Side-chain substitutions in a nanobody modelled against a CdiI immunity protein

An aspartate near the start of a helix sat at the centre of this site, its carboxylate reaching into the nanobody, with a tryptophan next along the chain. It belonged to the target, a CdiI immunity protein domain-containing protein from Sporomusaceae. Every structure and every effect on binding described here was computed by prediction, and none was measured.

The target sequence, possibly a single domain of the protein: MTPEWKELKNFLGGTFHQDITSPEEALEDYIESVDKDWIQTIMDITNSFLESNLTEEEKNKFIQTYAEIYFPAVGRKPVEWLEDVAIRFKKSLSDRDKGNKVIR

The starting nanobody, numbered sequentially along the chain rather than by an antibody scheme: QVQLQESGGGLVEAGGSLRLSCLGSGLTDSIKAMGWFRQAPGKEREFVASILTILGTTNYADSVKGRFTISRDNAKNTVYLQMSSLKPEDTAVYYCAGLRGPRYDVWGQGTQVTVSS

In silico complex, binder last:
């Protein structure tokens, strides 16, 4: 696994785990908890994965391996759902009030 | 394992210019963004500017847009903050920081910038 997919794996597994209320709520909590530059970073990594030379089946398997989401109930293929995640990241970056937080 | 060292701070007259440098050492390939932050006496540390590793995207605080420029020299493993049109309110300790995960967690010791009127 490349270093880029390592961070995508960590995002998927850490955010969309078995104890979440819903994928939508988990994503919003993530966006509020991380620095804006990290949202930009993880979005760039997500887009690179989606644009990679992996097949759709390989992409779907990767996403389903690490995100604990029942995709038939979501009503979208895993790759389509991840595209929606990237769109949501892009929207969050247009929020002028959201800034980088200082970690102390 | 990663260390950052700022340099280039000093005393400068209002309207003047100054270039800060941040030299990275150690296992720097884990850094996804480099940022500059500053802290004036009695105030919280605030974001100034950042440059992201993957695409080179830059971000600036509104208070410094058009006056400050962040850039990166990968051959020297160094990030710069070119400050122009300096104002007394830019007086602060400036910190270089590295983003390796969800939040900036690698910090230099800081360099003092003092802008006299």
């Amino acid at each position: 696994m490349t270093p880029e997919w390592k961070e995508l794996k960590n995002f998927l597994g850490g955010t969309f785990h078995q104890d979440i209320t819903s994928p939508e709520e988990a994503l919003e909590d993530y966006i509020e908890s991380v620095d804006k530059d990290w949202i930009q970073t993880i979005m760039d990594i997500t887009n690179s994965f989606l644009e990679s030379n992996l097949t759709e089946e390989e992409k779907n398997k990767f996403i389903q391996t690490y995100a604990e989401i029942y995709f038939p109930a979501v009503g979208r293929k895993p790759v389509e759902w991840l595209e929606d995640v990237a769109i949501r990241f892009k929207k969050s970056l247009s929020d002028r009030d959201k800034g980088n937080k200082v970690i102390r | 394992q990663v260390q950052l060292q700022e340099s280039g701070g000093g005393l400068v007259e209002a309207g003047g210019s100054l270039r800060l440098s941040c030299l990275g050492s150690g296992l720097t390939d884990s850094i996804k963004a480099m940022g500059w932050f500053r802290q004036a006496p009695g105030k919280e540390r605030e974001f100034v500017a950042s440059i992201l590793t993957i695409l080179g995207t830059t971000n600036y605080a509104d208070s410094v847009k058009g006056r400050f420029t962040i850039s990166r020299d990968n051959a020297k493993n160094t990030v710069y903050l070119q400050m122009s049109s300096l104002k007394p309110e830019d007086t602060a300790v400036y910190y270089c920081a590295g983003l390796r995960g969800p939040r900036y967690d690698v910090w230099g010791q800081g360099t003092q910038v003092t802008v006299s009127s």

That aspartate was D37. In the starting model it formed hydrogen bonds with the binder's S50 and N59 in CDR2 and Y104 in CDR3. CDR2 continued along the target helix past Q40 to D44 and I45, while CDR1 met W38 and T41. CDR3 covered the target from S33 to W38, and the framework rested against a separate target loop carrying N100 and V102. This nanobody was the first working design, the best so far against which a new variant was judged.

The first round changed I to L at position 31, in CDR1, and was predicted to diminish binding severely. The binder's I31 had no stable contact with the target, yet the leucine variant could not be placed with confidence. The contacts did not explain this, though the branching of isoleucine may have mattered to the shape of the loop.

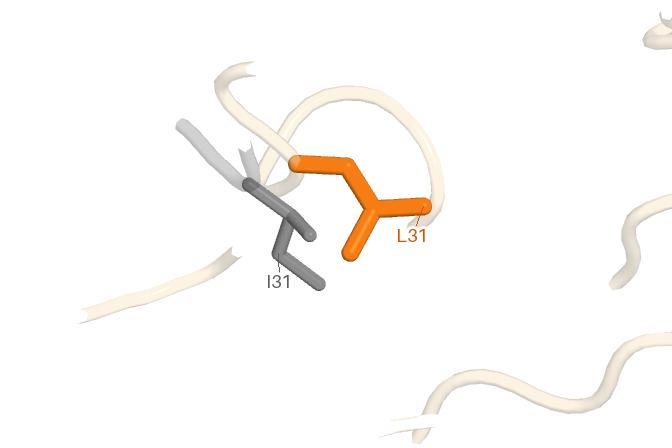
I to L at binder position 31, with the old side chain gray and the new one orange; target residues, blue in the close-ups, are too distant to appear here. Dashes in these pictures mark polar contacts in a single prediction; the text counts only contacts that most of the models share.

With L to H at position 99, in CDR3, the modelled interface deteriorated sharply. The leucine had lain against the target's D37 and W38, and with histidine no reliable binding arrangement emerged. A flat, polar ring was probably a poor replacement for an aliphatic side chain fitted against tryptophan.

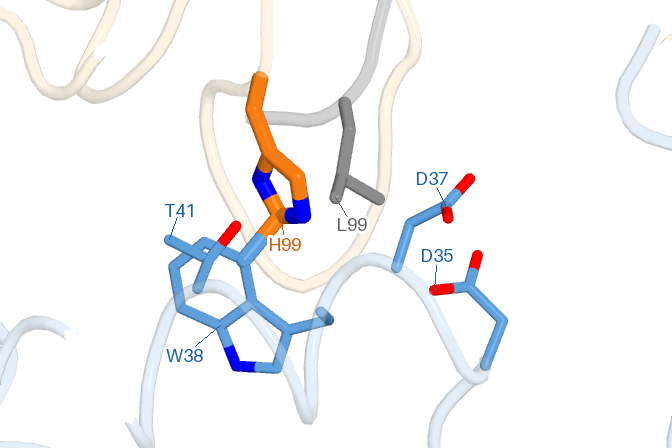
L to H at binder position 99, with target D35, D37, W38 and T41.

Next came D to M at position 105, also in CDR3, which scored far below the working design. The aspartate had only grazed the target's I103, so lost contact hardly accounted for the variant's uncertain placement. Its role may have been to support the conformation of CDR3.

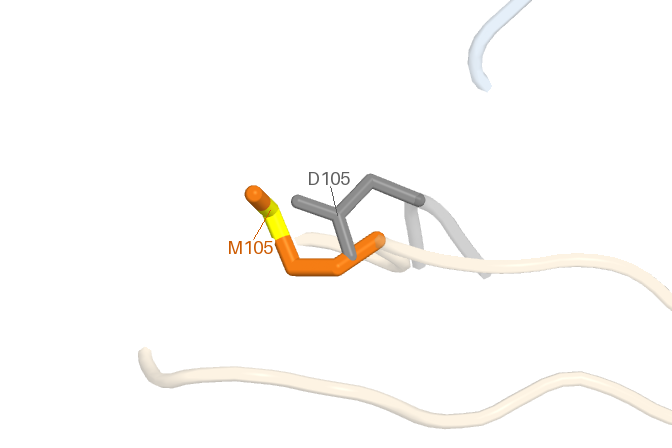
D to M at binder position 105, overlaid on the earlier pose, with no target residue near enough to draw.

Back in CDR1, K to N at position 32 was predicted to be very harmful. The lysine had leaned on the target's W38 and T41, whereas the asparagine variant had no convincing position on the target. Lysine carries a long hydrocarbon stem that can lie along an aromatic ring, and asparagine was likely too short and polar to do the same.

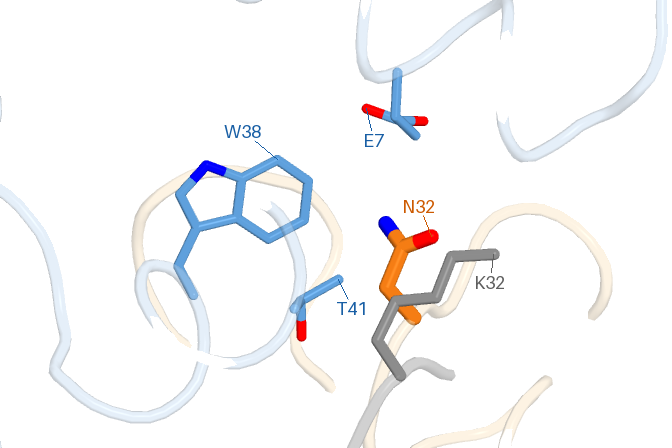
K to N at binder position 32, with target E7, W38 and T41.

The substitution of T to V at position 57, in CDR2, also scored far lower. Threonine had just brushed the target's Q40, and with valine the complex became uncertain. Since the two side chains are nearly the same size, the missing hydroxyl was the natural suspect, although no target contact showed why it should matter.

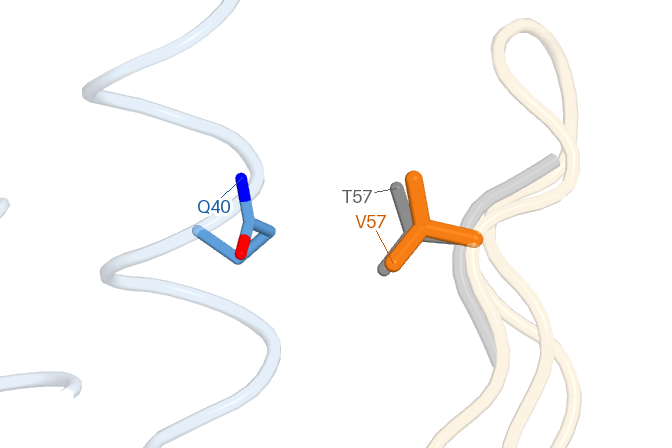
T to V at binder position 57, overlaid on the earlier pose beside target Q40.

Changing L to F at position 55, in the same loop, was predicted to be harmless but brought no gain. Leucine and phenylalanine both rested against the target's D44, suggesting that there was room for a ring but little more for it to do. The working design kept leucine.

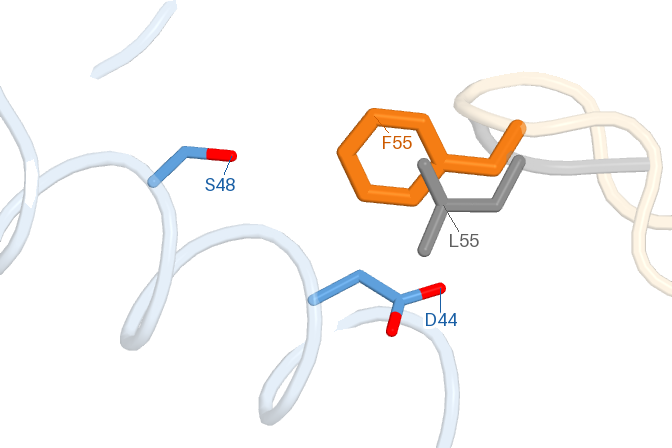
L to F at binder position 55, with target D44 and S48.

In CDR3, Y to K at position 104 was predicted to diminish binding greatly. The tyrosine had hydrogen-bonded to the target's D37, lain against both D37 and N100, and used its backbone to bond with D35. The lysine variant gave no dependable complex. A positive charge might look attractive beside these aspartates, but it apparently could not replace a rigid ring with a precisely placed hydroxyl.

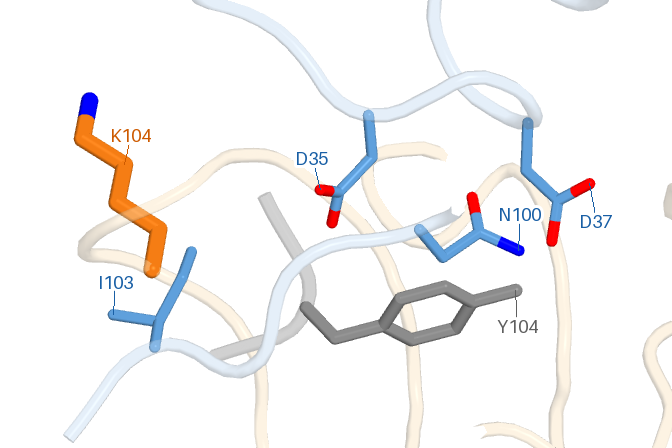
Y to K at binder position 104, overlaid on the earlier pose with target D35, D37, N100 and I103.

The following round tried Y to M at position 104, and again the modelled interface deteriorated badly. Methionine offered hydrophobic bulk but had no hydroxyl for the target's D37, and this variant could not be positioned reliably either. Together, the two substitutions suggested that a flexible chain was inadequate here, without separating the value of the ring from that of its hydroxyl.

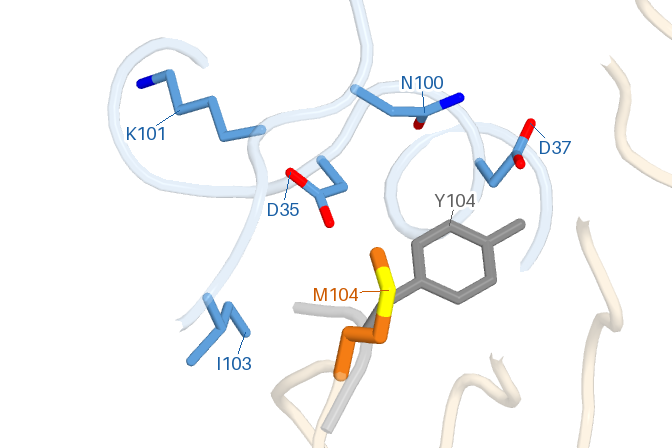
Y to M at binder position 104, overlaid on the earlier pose with target D35, D37, N100, K101 and I103.

In CDR2, I to M at position 54 was predicted to boost binding. Isoleucine had sat against D44 and I45 on the target helix, and methionine kept the same partners. The gain therefore seemed to come from fit, with a longer, unbranched side chain perhaps settling more comfortably along the helix surface. M54 was carried into the working design.

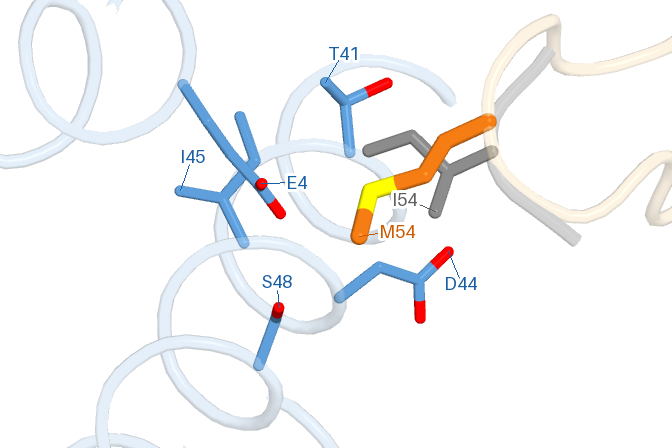
I to M at binder position 54, with target E4, T41, D44, I45 and S48.

On that background, N to E at position 59, in CDR2, scored far below the working design. The asparagine had been hydrogen-bonded to the target's D37, and the glutamate variant had no trustworthy placement. An amide can donate a hydrogen bond to a carboxylate, whereas a charged glutamate cannot and would probably repel it as well.

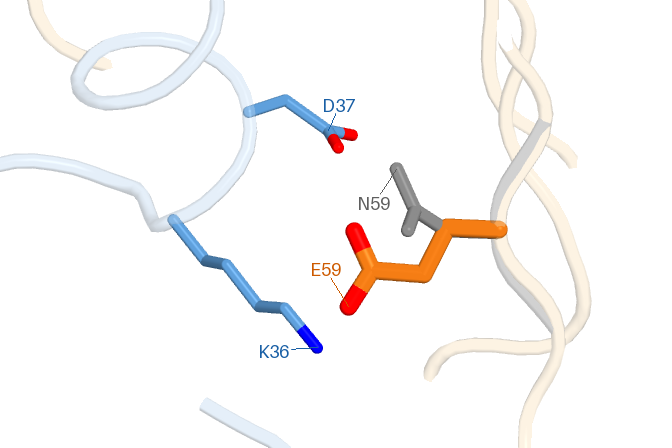
N to E at binder position 59, overlaid on the earlier pose with target K36 and D37.

The substitution of L to I at position 99 was predicted to be strongly harmful. Leucine's contacts with the target's D37 and W38 gave way to an ill-defined complex, as they had with histidine. Isoleucine matches leucine in size and is similarly hydrophobic, so this CDR3 position appeared to depend on shape, down to where the side chain branched.

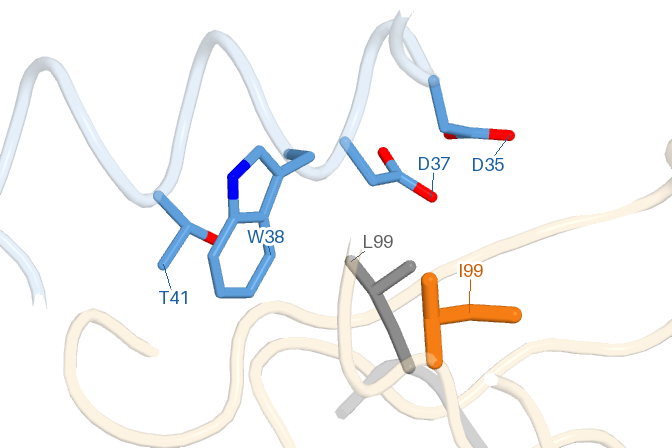
L to I at binder position 99, overlaid on the earlier pose with target D35, D37, W38 and T41.

Further along CDR3, R to G at position 103 made the modelled interface deteriorate steeply. In the working design, the arginine had a hydrogen bond to the backbone of the target's S33, and with glycine the binder's placement was in doubt. Removing the side chain presumably cost that bond, and may also have loosened the loop between the binder's P102 and Y104, whose backbones both bonded to the target's D35.

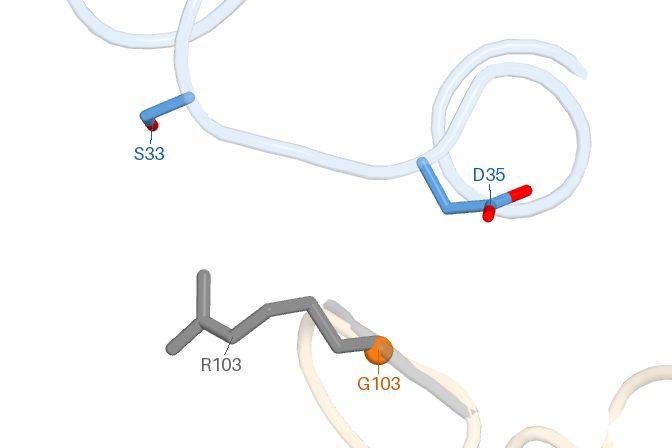
R to G at binder position 103, overlaid on the earlier pose with target S33 and D35.

Then came R to H at position 103, and the modelled interface improved. Histidine preserved the bond to the backbone of the target's S33, added a hydrogen bond to D35, and nestled against V34, D35 and I103. A compact polar ring seemed to suit this spot, supplying the bonding that glycine lacked while fitting more snugly than the long arginine. H103 joined M54 in the working design.

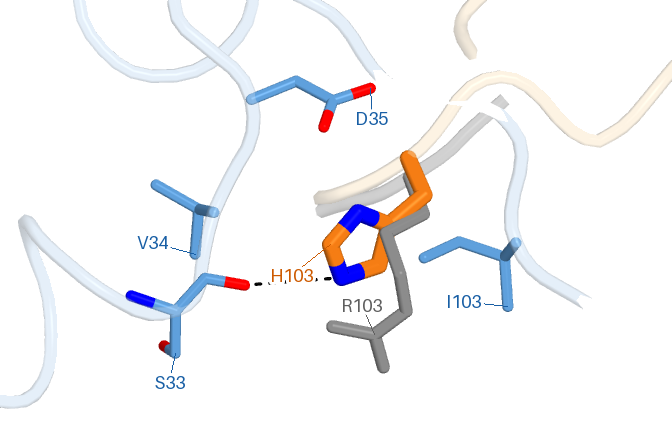
R to H at binder position 103, with target S33, V34, D35 and I103.

In CDR2, L to Q at position 52 was predicted to diminish binding drastically. The leucine had pressed against the target's D37 and Q40, and the glutamine variant yielded no credible arrangement. Although both target residues are polar, the contact apparently called for a nonpolar surface. An amide here might have been costly to bury, or might have disturbed the hydrogen bonds around D37.

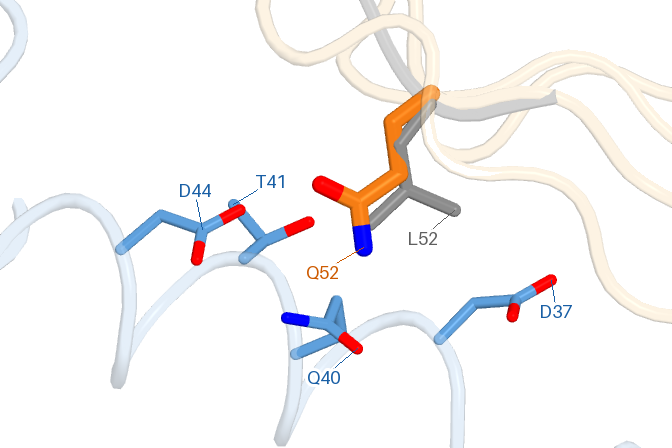
L to Q at binder position 52, overlaid on the earlier pose with target D37, Q40, T41 and D44.

At the same site, L to V at position 52 scored above the working design. Valine maintained the contacts with the target's D37 and Q40, and the binder's T57 now settled against Q40 too. A smaller side chain that remained hydrophobic may have let CDR2 draw closer to the helix. V52 was retained alongside M54 and H103.

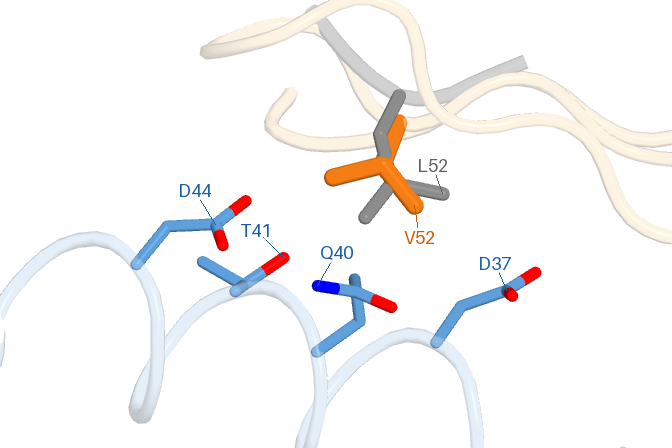
L to V at binder position 52, with target D37, Q40, T41 and D44.

The next round introduced N to L at position 59 and was predicted to be highly harmful. The hydrogen bond to the target's D37 disappeared, and the nanobody adopted a different pose, with the leucine against the target's P3 and E4. Leucine is uncharged, so repulsion could not explain both this result and the glutamate one. What the two substitutions shared was the loss of a hydrogen-bond donor, which likely helped to hold the binder in register.

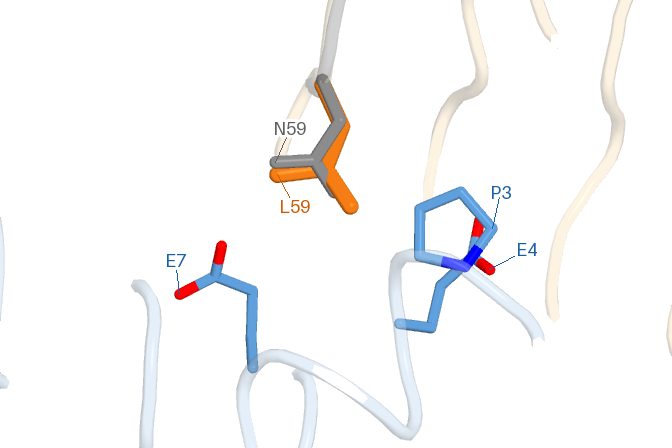
N to L at binder position 59, with the earlier binder overlaid on the variant's pose beside target P3, E4 and E7.

With G to R at position 101, in CDR3, the design scored far lower. The glycine had made only glancing contact with the target's W38, and the arginine variant could not be seated with any certainty. Light contact need not mean spare room: a large side chain may have crowded the target, or the loop may have needed glycine's backbone freedom.

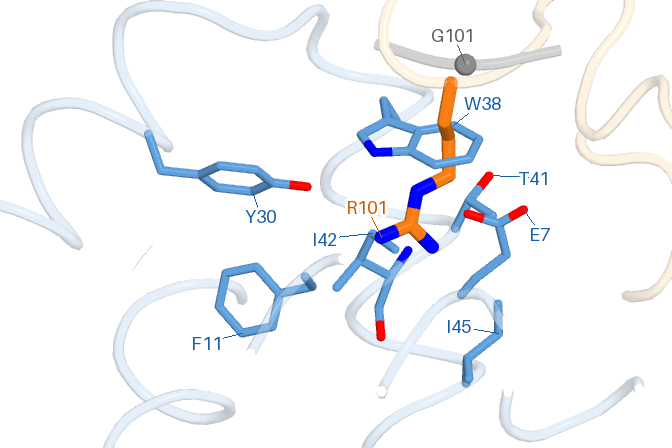
G to R at binder position 101, overlaid on the earlier pose with target residues including F11, Y30, W38 and I42.

Its neighbour was changed next, R to N at position 100, leaving predicted binding essentially unchanged. The binder's arginine had merely skimmed the target's W38, and the asparagine made no lasting target contact. This side chain seemed to contribute little to the interface, and arginine stayed in the working design.

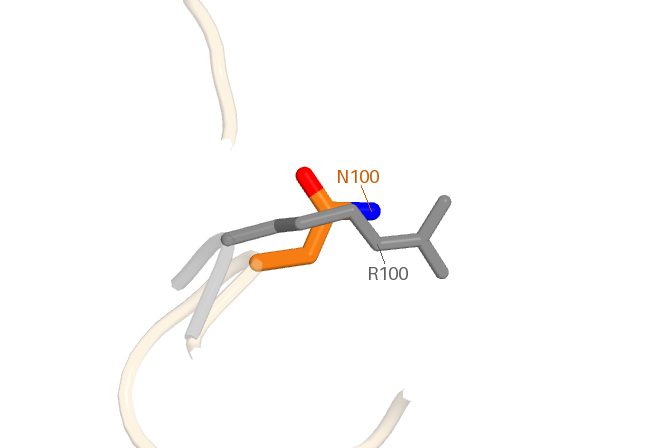
R to N at binder position 100, with no target residue near enough to draw.

The substitution of L to R at position 99 caused a large deterioration in the modelled interface. Leucine had still been lying against the target's D37 and W38, while arginine left the complex unresolved. In principle arginine can pair with aspartate and stack on tryptophan, but, as with histidine and isoleucine, the likeliest reading was that this space fitted leucine closely.

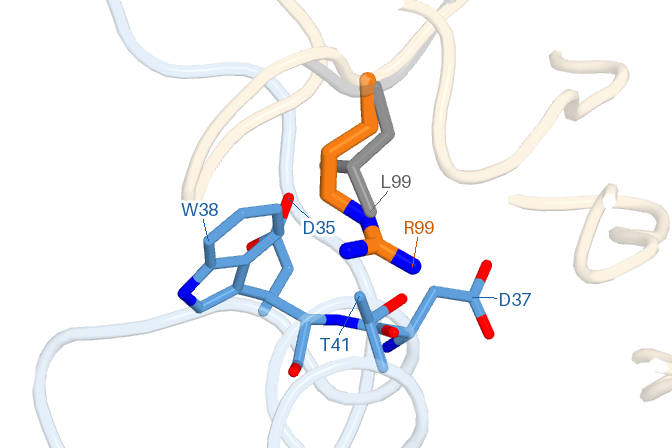
L to R at binder position 99, overlaid on the earlier pose with target D35, D37, W38 and T41.

The best design of the run combined L to V at position 52, I to M at position 54 and R to H at position 103. It scored far above the starting nanobody, and its interface was predicted with confidence.

The final sequence: QVQLQESGGGLVEAGGSLRLSCLGSGLTDSIKAMGWFRQAPGKEREFVASIVTMLGTTNYADSVKGRFTISRDNAKNTVYLQMSSLKPEDTAVYYCAGLRGPHYDVWGQGTQVTVSS

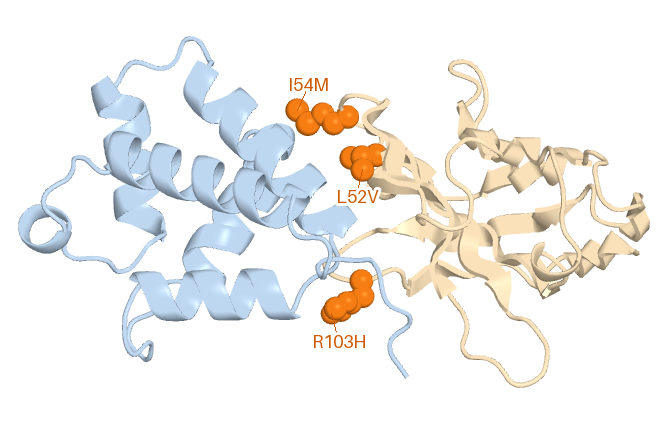
The whole final complex, with the target pale blue, the binder pale orange and the substituted side chains V52, M54 and H103 as orange spheres.

What the predictions favored, above all, was a binder that surrounded the target's D37 with hydrogen-bond donors and closely fitted nonpolar side chains. The binder's S50, N59 and Y104 supplied the donors, with a small hydrophobic valine at position 52 and a leucine at position 99 beside them. Along the helix, they favored the long lysine at binder position 32 against the target's W38 and T41, and a flexible methionine at position 54 against D44 and I45. At binder position 103 they preferred histidine, which could both bond to and lie against the target's S33 to D35. The binder's P102 also held that stretch, and its framework residues F37, R45, F47 and W107 covered the target's N100 and V102, although these binder positions, like S50, were never varied.

The predictions argued against removing a donor to the target's D37, placing polar side chains at binder positions 52 or 99, or introducing a positive charge at positions 99 or 104 simply because the target nearby was acidic. They also favored keeping the binder's I31, T57, G101 and D105, where the substitutions tried were costly despite little direct contact. Only phenylalanine at position 55 and asparagine at position 100 passed without consequence; elsewhere, even moving a single methyl group could undo the modelled interface.